# Editing a nanobody against urease subunit beta

The target is urease subunit beta: MTVGAYYLYGDEPIEINAGRAKASVTVSNTGDRAIQVGSHYHFFEANRALDFDRNATLGKHLDIPAGTSVRFEPGATREVELTAYAGHQRLVGFSNLTDGGITAEDTRTRALARAVERGFKGARKEGEN

Starting nanobody, numbered sequentially along the chain: QVQLVESGGGLVQPGGSLRLSCAASGFTFDDYAMNWVRQPPGKGLEWVSGIGFLVPIPTYADSVEGRFTIIRDNDKKMVYLQMTSLKTEDTAVYYCARESEYVSSGNIEGLDVEGQGTQVTVSS

Predicted structure:
């Protein structure tokens, strides 16, 4: 199993995936308003009405020129290319700063569960289809 | 109404450190990515750092990576920017910005800049 791509600022050692990871996902805007996602935005957290394989986008952003964006019109479906954050191909544990003991796998599991709980389309709990 | 109040700026020598604070109110803080942007003298706004809300993954502009740390505290509704190894080119007014509801960007286009900002001056 490949360990995730990102973790929090310098309080813990950095785990780096080999090379820069890329992914391609097909995104459908299920909402009734246009949604625009910029080049640096963490794609996993894009508007919940966007439906895509959200799990595959953890730690990634759009692979497009800096300062540009992709617009998803209502009802549109389009494929986008994503890349891991430069220099930060690591999994990040945010409650590690206050709660201790959280692994990169625990951080991913918690992020996925939270996305499902809050209705982010295309998110699945760890280990689910 | 959305309010973002920046503080913690000041005059510092090159190589120095500062911690900026942003107090947020008027919206559900936990549901938004938060960012720092800056405006150097005579220039436009420049994105500095962002932090997510589902997984608070910090992200940084290349020019500040390794020197700045963004932190959020959802209980206090605060965002911080810990700056170290400051350079003269870091001189700017720094603003805290909430991610727009329908434009999600690590760049200026999608950011609601609401506050008055806080001045950081790095000078020998």
């Amino acid at each position: 199993m490949t360990v995730g791509a990102y973790y929090l600022y310098g309080d813990e050692p950095i785990e780096i995936n080999a090379g820069r990871a890329k992914a391609s996902v097909t995104v459908s805007n299920t909402g009734d308003r246009a949604i625009q996602v910029g080049s640096h935005y963490h794609f996993f957290e894009a508007n919940r009405a966007l439906d895509f394989d959200r799990n595959a986008t953890l730690g990634k952003h759009l692979d497009i020129p800096a300062g540009t964006s992709v617009r998803f019109e209502p009802g549109a479906t389009r494929e986008v290319e994503l890349t891991a954050y430069a220099g930060h191909q690591r999994l990040v544990g945010f409650s590690n700063l206050t709660d201790g003991g959280i692994t990169a796998e625990d951080t991913r599991t918690r992020a996925l569960a939270r996305a499902v709980e809050r209705g982010f389309k295309g998110a699945r709990k760890e280990g689910e289809n | 109404q959305v309010q973002l109040v920046e503080s913690g700026g000041g005059l510092v020598q090159p190589g120095g450190s500062l911690r900026l604070s942003c107090a947020a109110s008027g919206f559900t803080f936990d549901d938004y990515a938060m960012n720092w942007v800056r405006q150097p003298p005579g220039k436009g706004l420049e994105w500095v750092s962002g932090i997510g809300f589902l997984v608070p993954i910090p992200t940084y502009a290349d020019s500040v990576e390794g020197r700045f740390t963004i932190i959020r505290d959802n209980d206090k509704k605060m965002v911080y920017l810990q700056m170290t190894s400051l350079k003269t080119e870091d001189t700017a007014v720094y603003y805290c910005a909430r991610e727009s509801e329908y434009v999600s960007s690590g760049n200026i286009e999608g950011l609601d800049v609401e506050g008055q900002g806080t001045q950081v001056t790095v000078s020998s």

All structures and binding effects here are computed estimates, with no experimental test behind them.

## Round 1: P58I

Binder Pro58 grazes target Val92 in the starting design, the first reference. P58I is predicted to boost binding and is carried forward. The pose shifts, and Ile58 rests against target Val92 while forming a backbone hydrogen bond with Arg90. Replacing proline frees a backbone NH, which may allow this pairing.

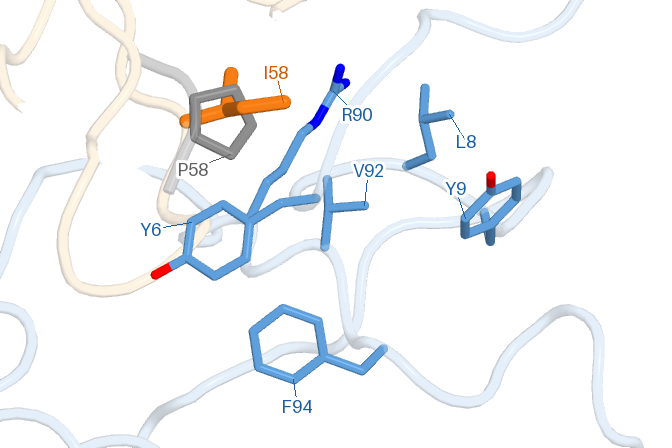
P58I near target Arg90 and Val92, with the old side chain gray, the new one orange and target residues blue. Each close-up shows one of several predicted models, with close polar atoms joined by dashes; the discussion ignores those that don't recur across predictions.

## Round 2: F53H, I58Q, E99D, Y102V

Binder Phe53 contacts target Glu45 and Phe120, Ile58 meets Arg90 and Val92, Glu99 meets His40 and Tyr41, and Tyr102 covers Arg33, Ile35 and Asn47. Computed binding goes down sharply. His53 loses target Phe120, Gln58 loses the Arg90 bond, and Val102 only brushes Arg33. Shrinking both aromatic residues may contribute, though no edit is isolated.

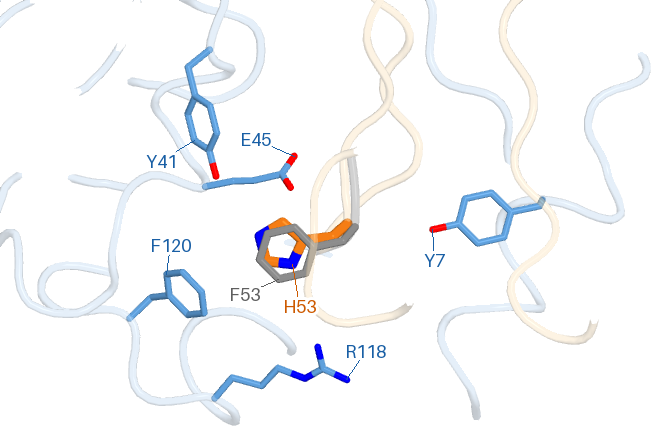
F53H beside target Glu45 and Phe120.

## Round 3: I57D, G110H

Binder Ile57 lies against target His42, while Gly110 skims Gln36. Predicted binding is greatly reduced. In a shifted pose, Asp57 forms a salt bridge with target Arg90 but approaches Glu45, and His110 finds no stable partner. Repulsion between the acids may outweigh the bridge.

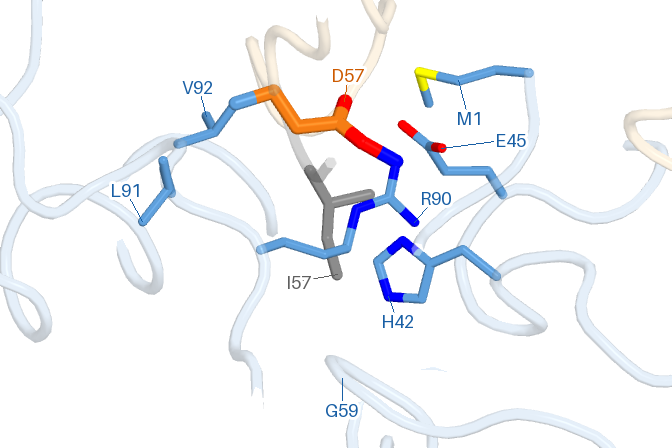
I57D among target His42, Glu45 and Arg90.

## Round 4: A33W

Binder Ala33 touches target Tyr41. The edit is predicted to diminish binding. Trp33 also reaches target His42 and Glu45, but the binder moves, losing contacts with His40 and Tyr85. The bulky ring probably displaces its neighbors.

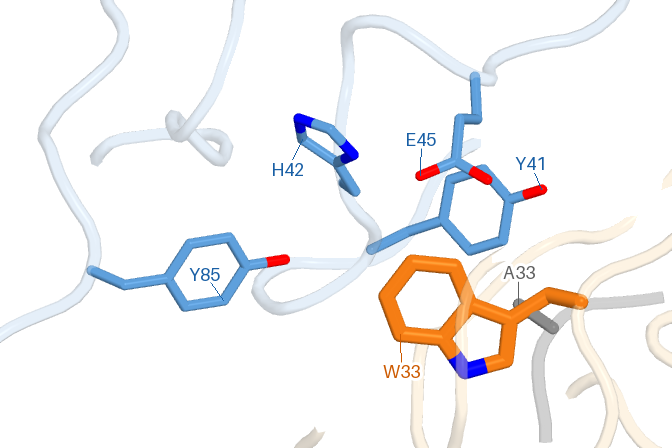
A33W beside target Tyr41, His42 and Glu45.

## Round 5: L54K, I58D, Y102T, E109T

Binder Leu54 nestles among target Phe44, Glu45, Arg114, Ala115 and Phe120. Ile58 meets target Arg90 and Val92, Tyr102 the Arg33 patch, and Glu109 the Gly67 to Ser69 stretch. Computed binding falls steeply, and the model cannot place the binder reliably. Lysine in a largely hydrophobic pocket is one possible cause.

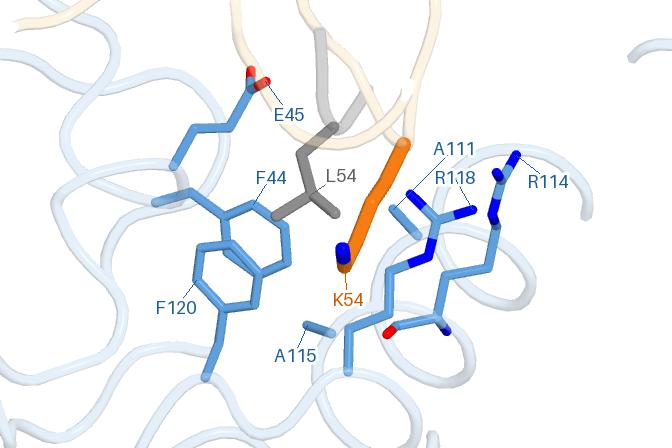
L54K among target Phe44, Arg114 and Phe120.

## Round 6: L54G, Y102F

Binder Leu54 fills that same pocket, and Tyr102 lies over target Arg33, Ile35 and Asn47. Predicted binding is much reduced, with no dependable docking geometry. Glycine would leave the pocket empty, a likelier cause than the missing tyrosine hydroxyl.

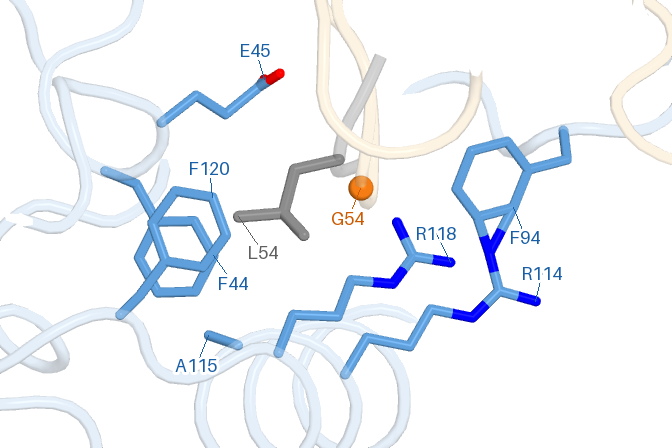
L54G with target Phe44, Ala115 and Phe120.

## Round 7: F53R, I58E, E101S, G110S

Binder Phe53 touches target Glu45 and Phe120, Ile58 and Glu101 bond through their backbones to Arg90 and Asn47 respectively, and Gly110 skims Gln36. Together the edits are predicted to diminish binding greatly. Arg53 and Ser101 keep their partners, Glu58 only grazes target Gln89, and Ser110 makes no lasting contact. The pose shifts, shedding packing at target His40 and Tyr41, which may explain the drop.

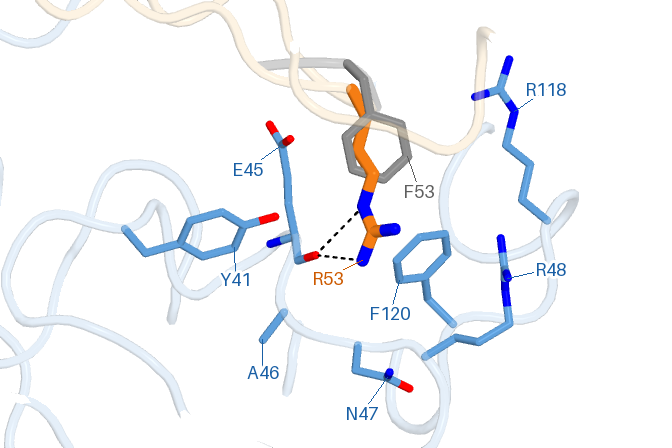
F53R near target Glu45, Arg48 and Phe120.

## Round 8: G52M, L54M, I57Y, E99T

Binder Gly52 brushes target Glu45, Leu54 occupies the Phe44 pocket, Ile57 touches His42, and Glu99 meets His40 and Tyr41. Computed binding goes far down. No trustworthy pose emerges, so crowding by the larger residues at 52 and 57 is only a guess.

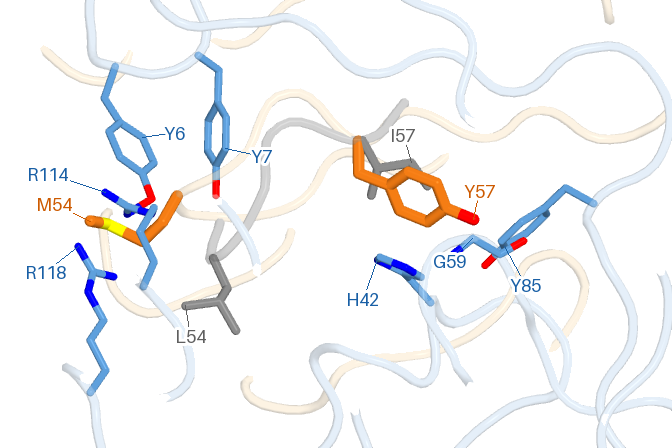
L54M and I57Y laid onto the reference pose, near target His42, Tyr85 and Arg114.

## Round 9: V55I, E109T

Binder Val55 contacts target Phe44 and Ala111, and Glu109 hydrogen-bonds to Ser69. Predicted binding is reduced. Ile55 trades target Phe44 for Leu58, Leu91 and Thr107, while Thr109 loses the Ser69 bonds. Threonine may be too short, but either edit could be responsible.

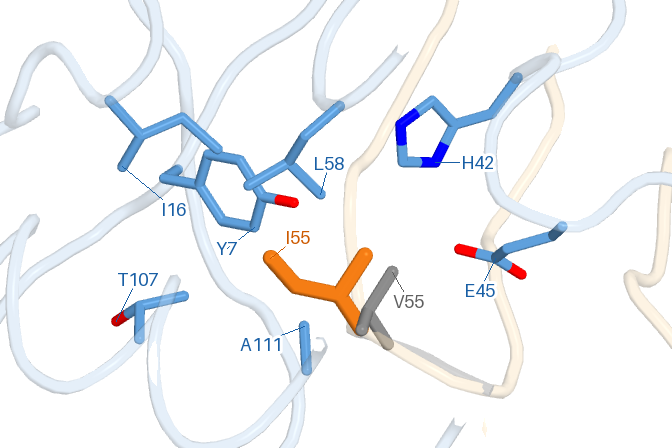
V55I near target Leu58, Thr107 and Ala111.

## Round 10: I58E, S104Q

Binder Ile58 engages target Arg90 and Val92, whereas Ser104 has no consistent partner in the reference. Computed binding goes up, and both edits are carried forward. In a shifted pose, Gln104 pairs its backbone with target Gln36 and Gly38, touches Ala46, and hydrogen-bonds to Tyr41 and the Asn47 backbone. Glu58 merely brushes target Arg90. Glutamine's long reach and polar amide plausibly drive the gain, though this round cannot separate the edits.

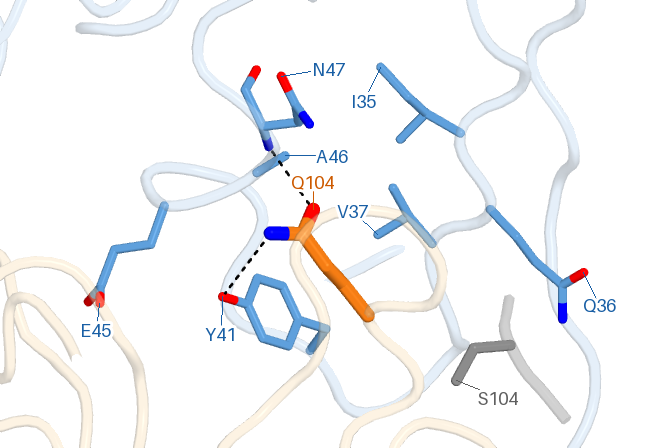
S104Q near target Gln36, Tyr41 and Asn47, with the old binder laid onto the new pose.

## Round 11: S105F, G106R, N107G, D112T

Binder Ser105 lightly touches the target stretch from Gly38 to Tyr41, Gly106 grazes Tyr41, Asn107 grazes Gly67, and Asp112 lacks a regular contact. The set is predicted to boost binding and joins the reference. Phe105 lies against target Gln36, Gly38 and Ser69, and Arg106 against His40, while Gly107 and Thr112 have no steady partners. The added packing probably helps, although the credit belongs to the group.

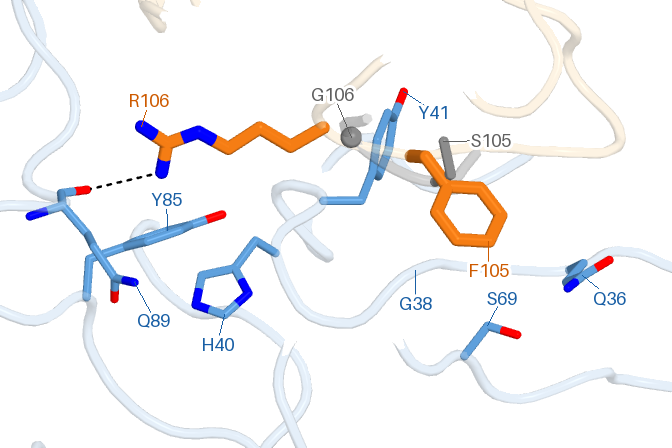
S105F and G106R beside target Gln36, His40 and Ser69.

## Round 12: D30W, Y102F, Q104N, R106T

Binder Asp30 bonds through its backbone to target Arg118, Tyr102 meets Arg33 and Gln36, Gln104 holds its network around Tyr41, and Arg106 touches His40. Predicted binding is essentially unchanged, so the reference stays. Trp30, Phe102 and Thr106 keep those partners, and Asn104 still reaches target Asn47 but loses the Tyr41 hydrogen bond. Small gains and losses may cancel.

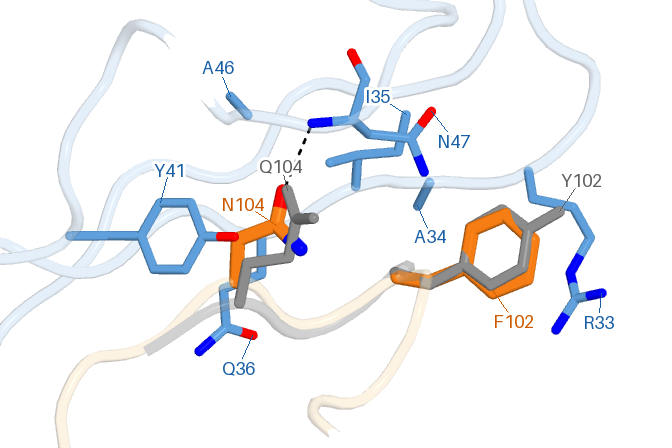
Q104N and Y102F near target Arg33, Tyr41 and Asn47.

## Round 13: D31K, F53R, I57M, E99Y

Binder Asp31 forms salt bridges with target Arg48 and Arg118. Phe53 meets target Glu45 and Phe120, Ile57 contacts His42, Leu91 and Phe94, and Glu99 bonds to Tyr41. Computed binding drops sharply. Lys31 puts positive charge beside target Arg48, Met57 retains only His42, and Tyr99 loses the hydrogen bond, while Arg53 keeps its partners. The charge reversal is a likely contributor.

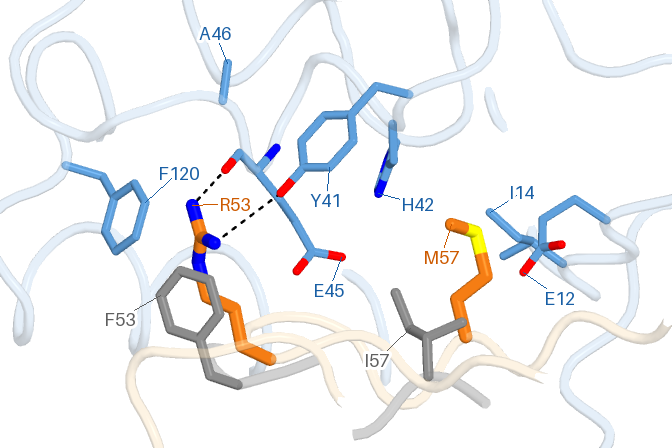
F53R and I57M near target His42, Glu45 and Phe120.

## Round 14: V55I, Q104S

Binder Val55 now touches target Phe94 and Ala111, and Gln104 reaches Tyr41, Ala46 and Asn47. The pair is predicted to diminish binding. Ile55 switches to target Thr107 and Glu45. Ser104 preserves the backbone pairing but loses the hydrogen bonds to target Tyr41 and Asn47, which may account for the decline.

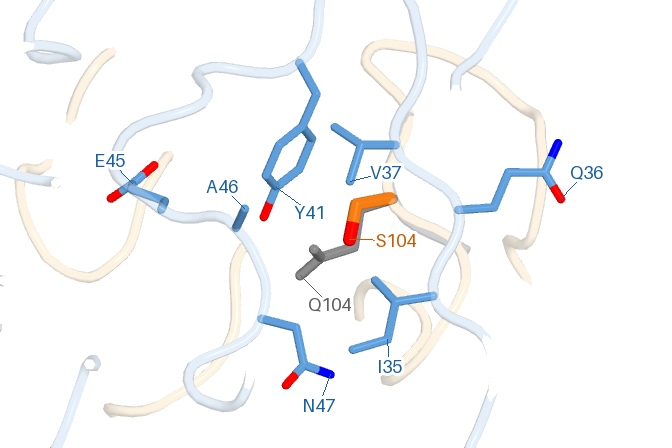
Q104S beside target Tyr41, Ala46 and Asn47.

## Round 15: E101D, Y102F

Binder Glu101 bonds through its backbone to target Asn47, while Tyr102 rests on Arg33 and pairs with the Gln36 backbone. Computed binding holds about level, and neither edit is kept. These contacts all persist, suggesting that they need neither glutamate's extra length nor tyrosine's hydroxyl.

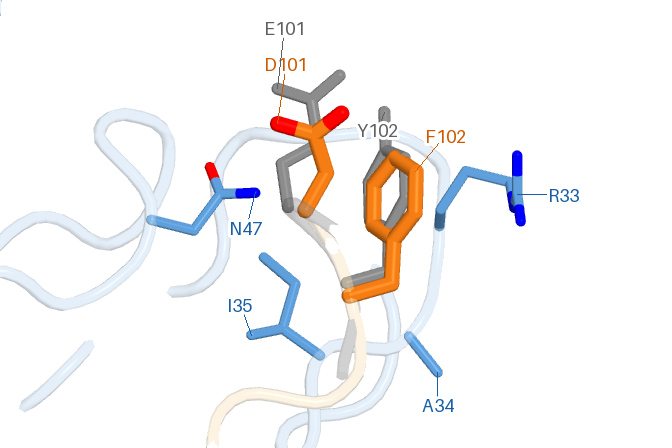
Y102F and E101D near target Arg33 and Asn47.

## Round 16: Q104S

Binder Gln104 pairs with target Gln36 and Gly38 and extends to Tyr41, Ala46 and Asn47. With this edit alone, predicted binding is reduced. Ser104 retains the pairing and still touches target Tyr41, but the other hydrogen bonds disappear. This isolates the value of the glutamine side chain, probably because serine cannot reach as far.

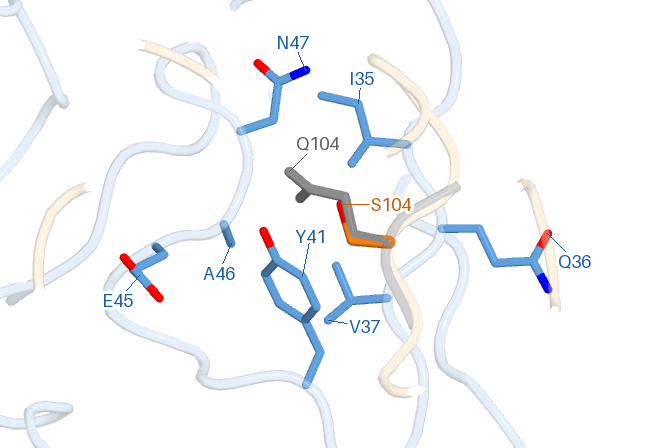
Q104S with target Gln36, Tyr41 and Asn47.

## Round 17: D31Q, F53H, E58F, Q104V

Binder Asp31 bridges target Arg48 and Arg118, Phe53 meets Glu45 and Phe120, Glu58 now pairs with the Val92 backbone, and Gln104 holds its polar network. Predicted binding is greatly reduced. His53 keeps its partners in the shifted pose, but Gln31 loses the salt bridges, Phe58 loses the backbone bond, and Val104 disengages. These polar losses probably add up.

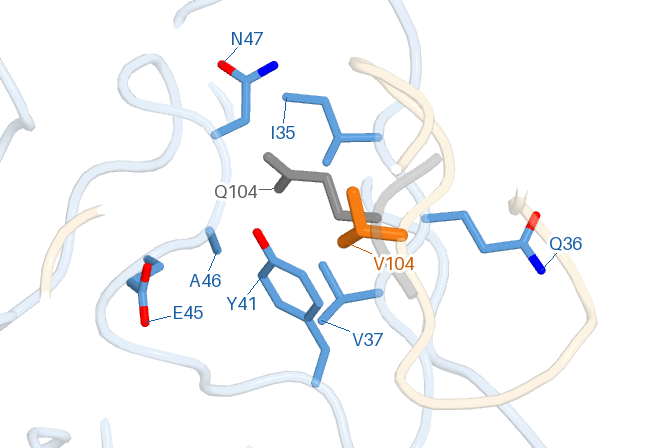
Q104V near target Gln36, Tyr41 and Asn47.

## What the predictions favor

The best design comes from round 11 and carries P58E, S104Q, S105F, G106R, N107G and D112T. Its interface is confidently modeled, and its predicted binding is greatly improved over the start.

Final sequence: QVQLVESGGGLVQPGGSLRLSCAASGFTFDDYAMNWVRQPPGKGLEWVSGIGFLVPIETYADSVEGRFTIIRDNDKKMVYLQMTSLKTEDTAVYYCARESEYVQFRGIEGLTVEGQGTQVTVSS

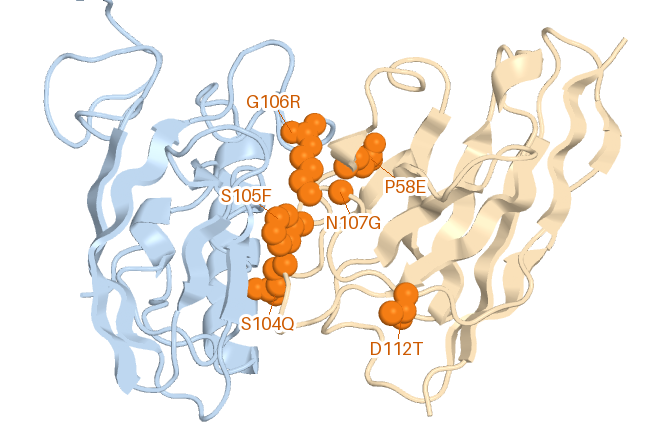
The final complex, with the target pale blue, the binder pale orange and side chains that differ from the start as orange spheres.

The predictions favor a hydrophobic binder loop, with Leu54 in the target's Phe44, Ala115 and Phe120 pocket, flanked by Phe53, Val55 and Ile57. They also favor an acid at binder position 31, facing target Arg48 and Arg118. Both preferences are inferred from combined edits.

The clearest side-chain evidence is at binder position 104, where glutamine reaches target Tyr41 and Asn47 and asparagine may substitute. Nearby, tyrosine or phenylalanine suits position 102, and Phe105 and Arg106 add packing. Position 58 appears to contribute largely through its backbone, with both isoleucine and glutamate occurring in improved designs.

The models argue against tryptophan at binder position 33 and serine at 104. Less directly, they discourage glycine or lysine at 54, positive charge at 31, a small residue at 102, and an acid at 57 beside target Glu45.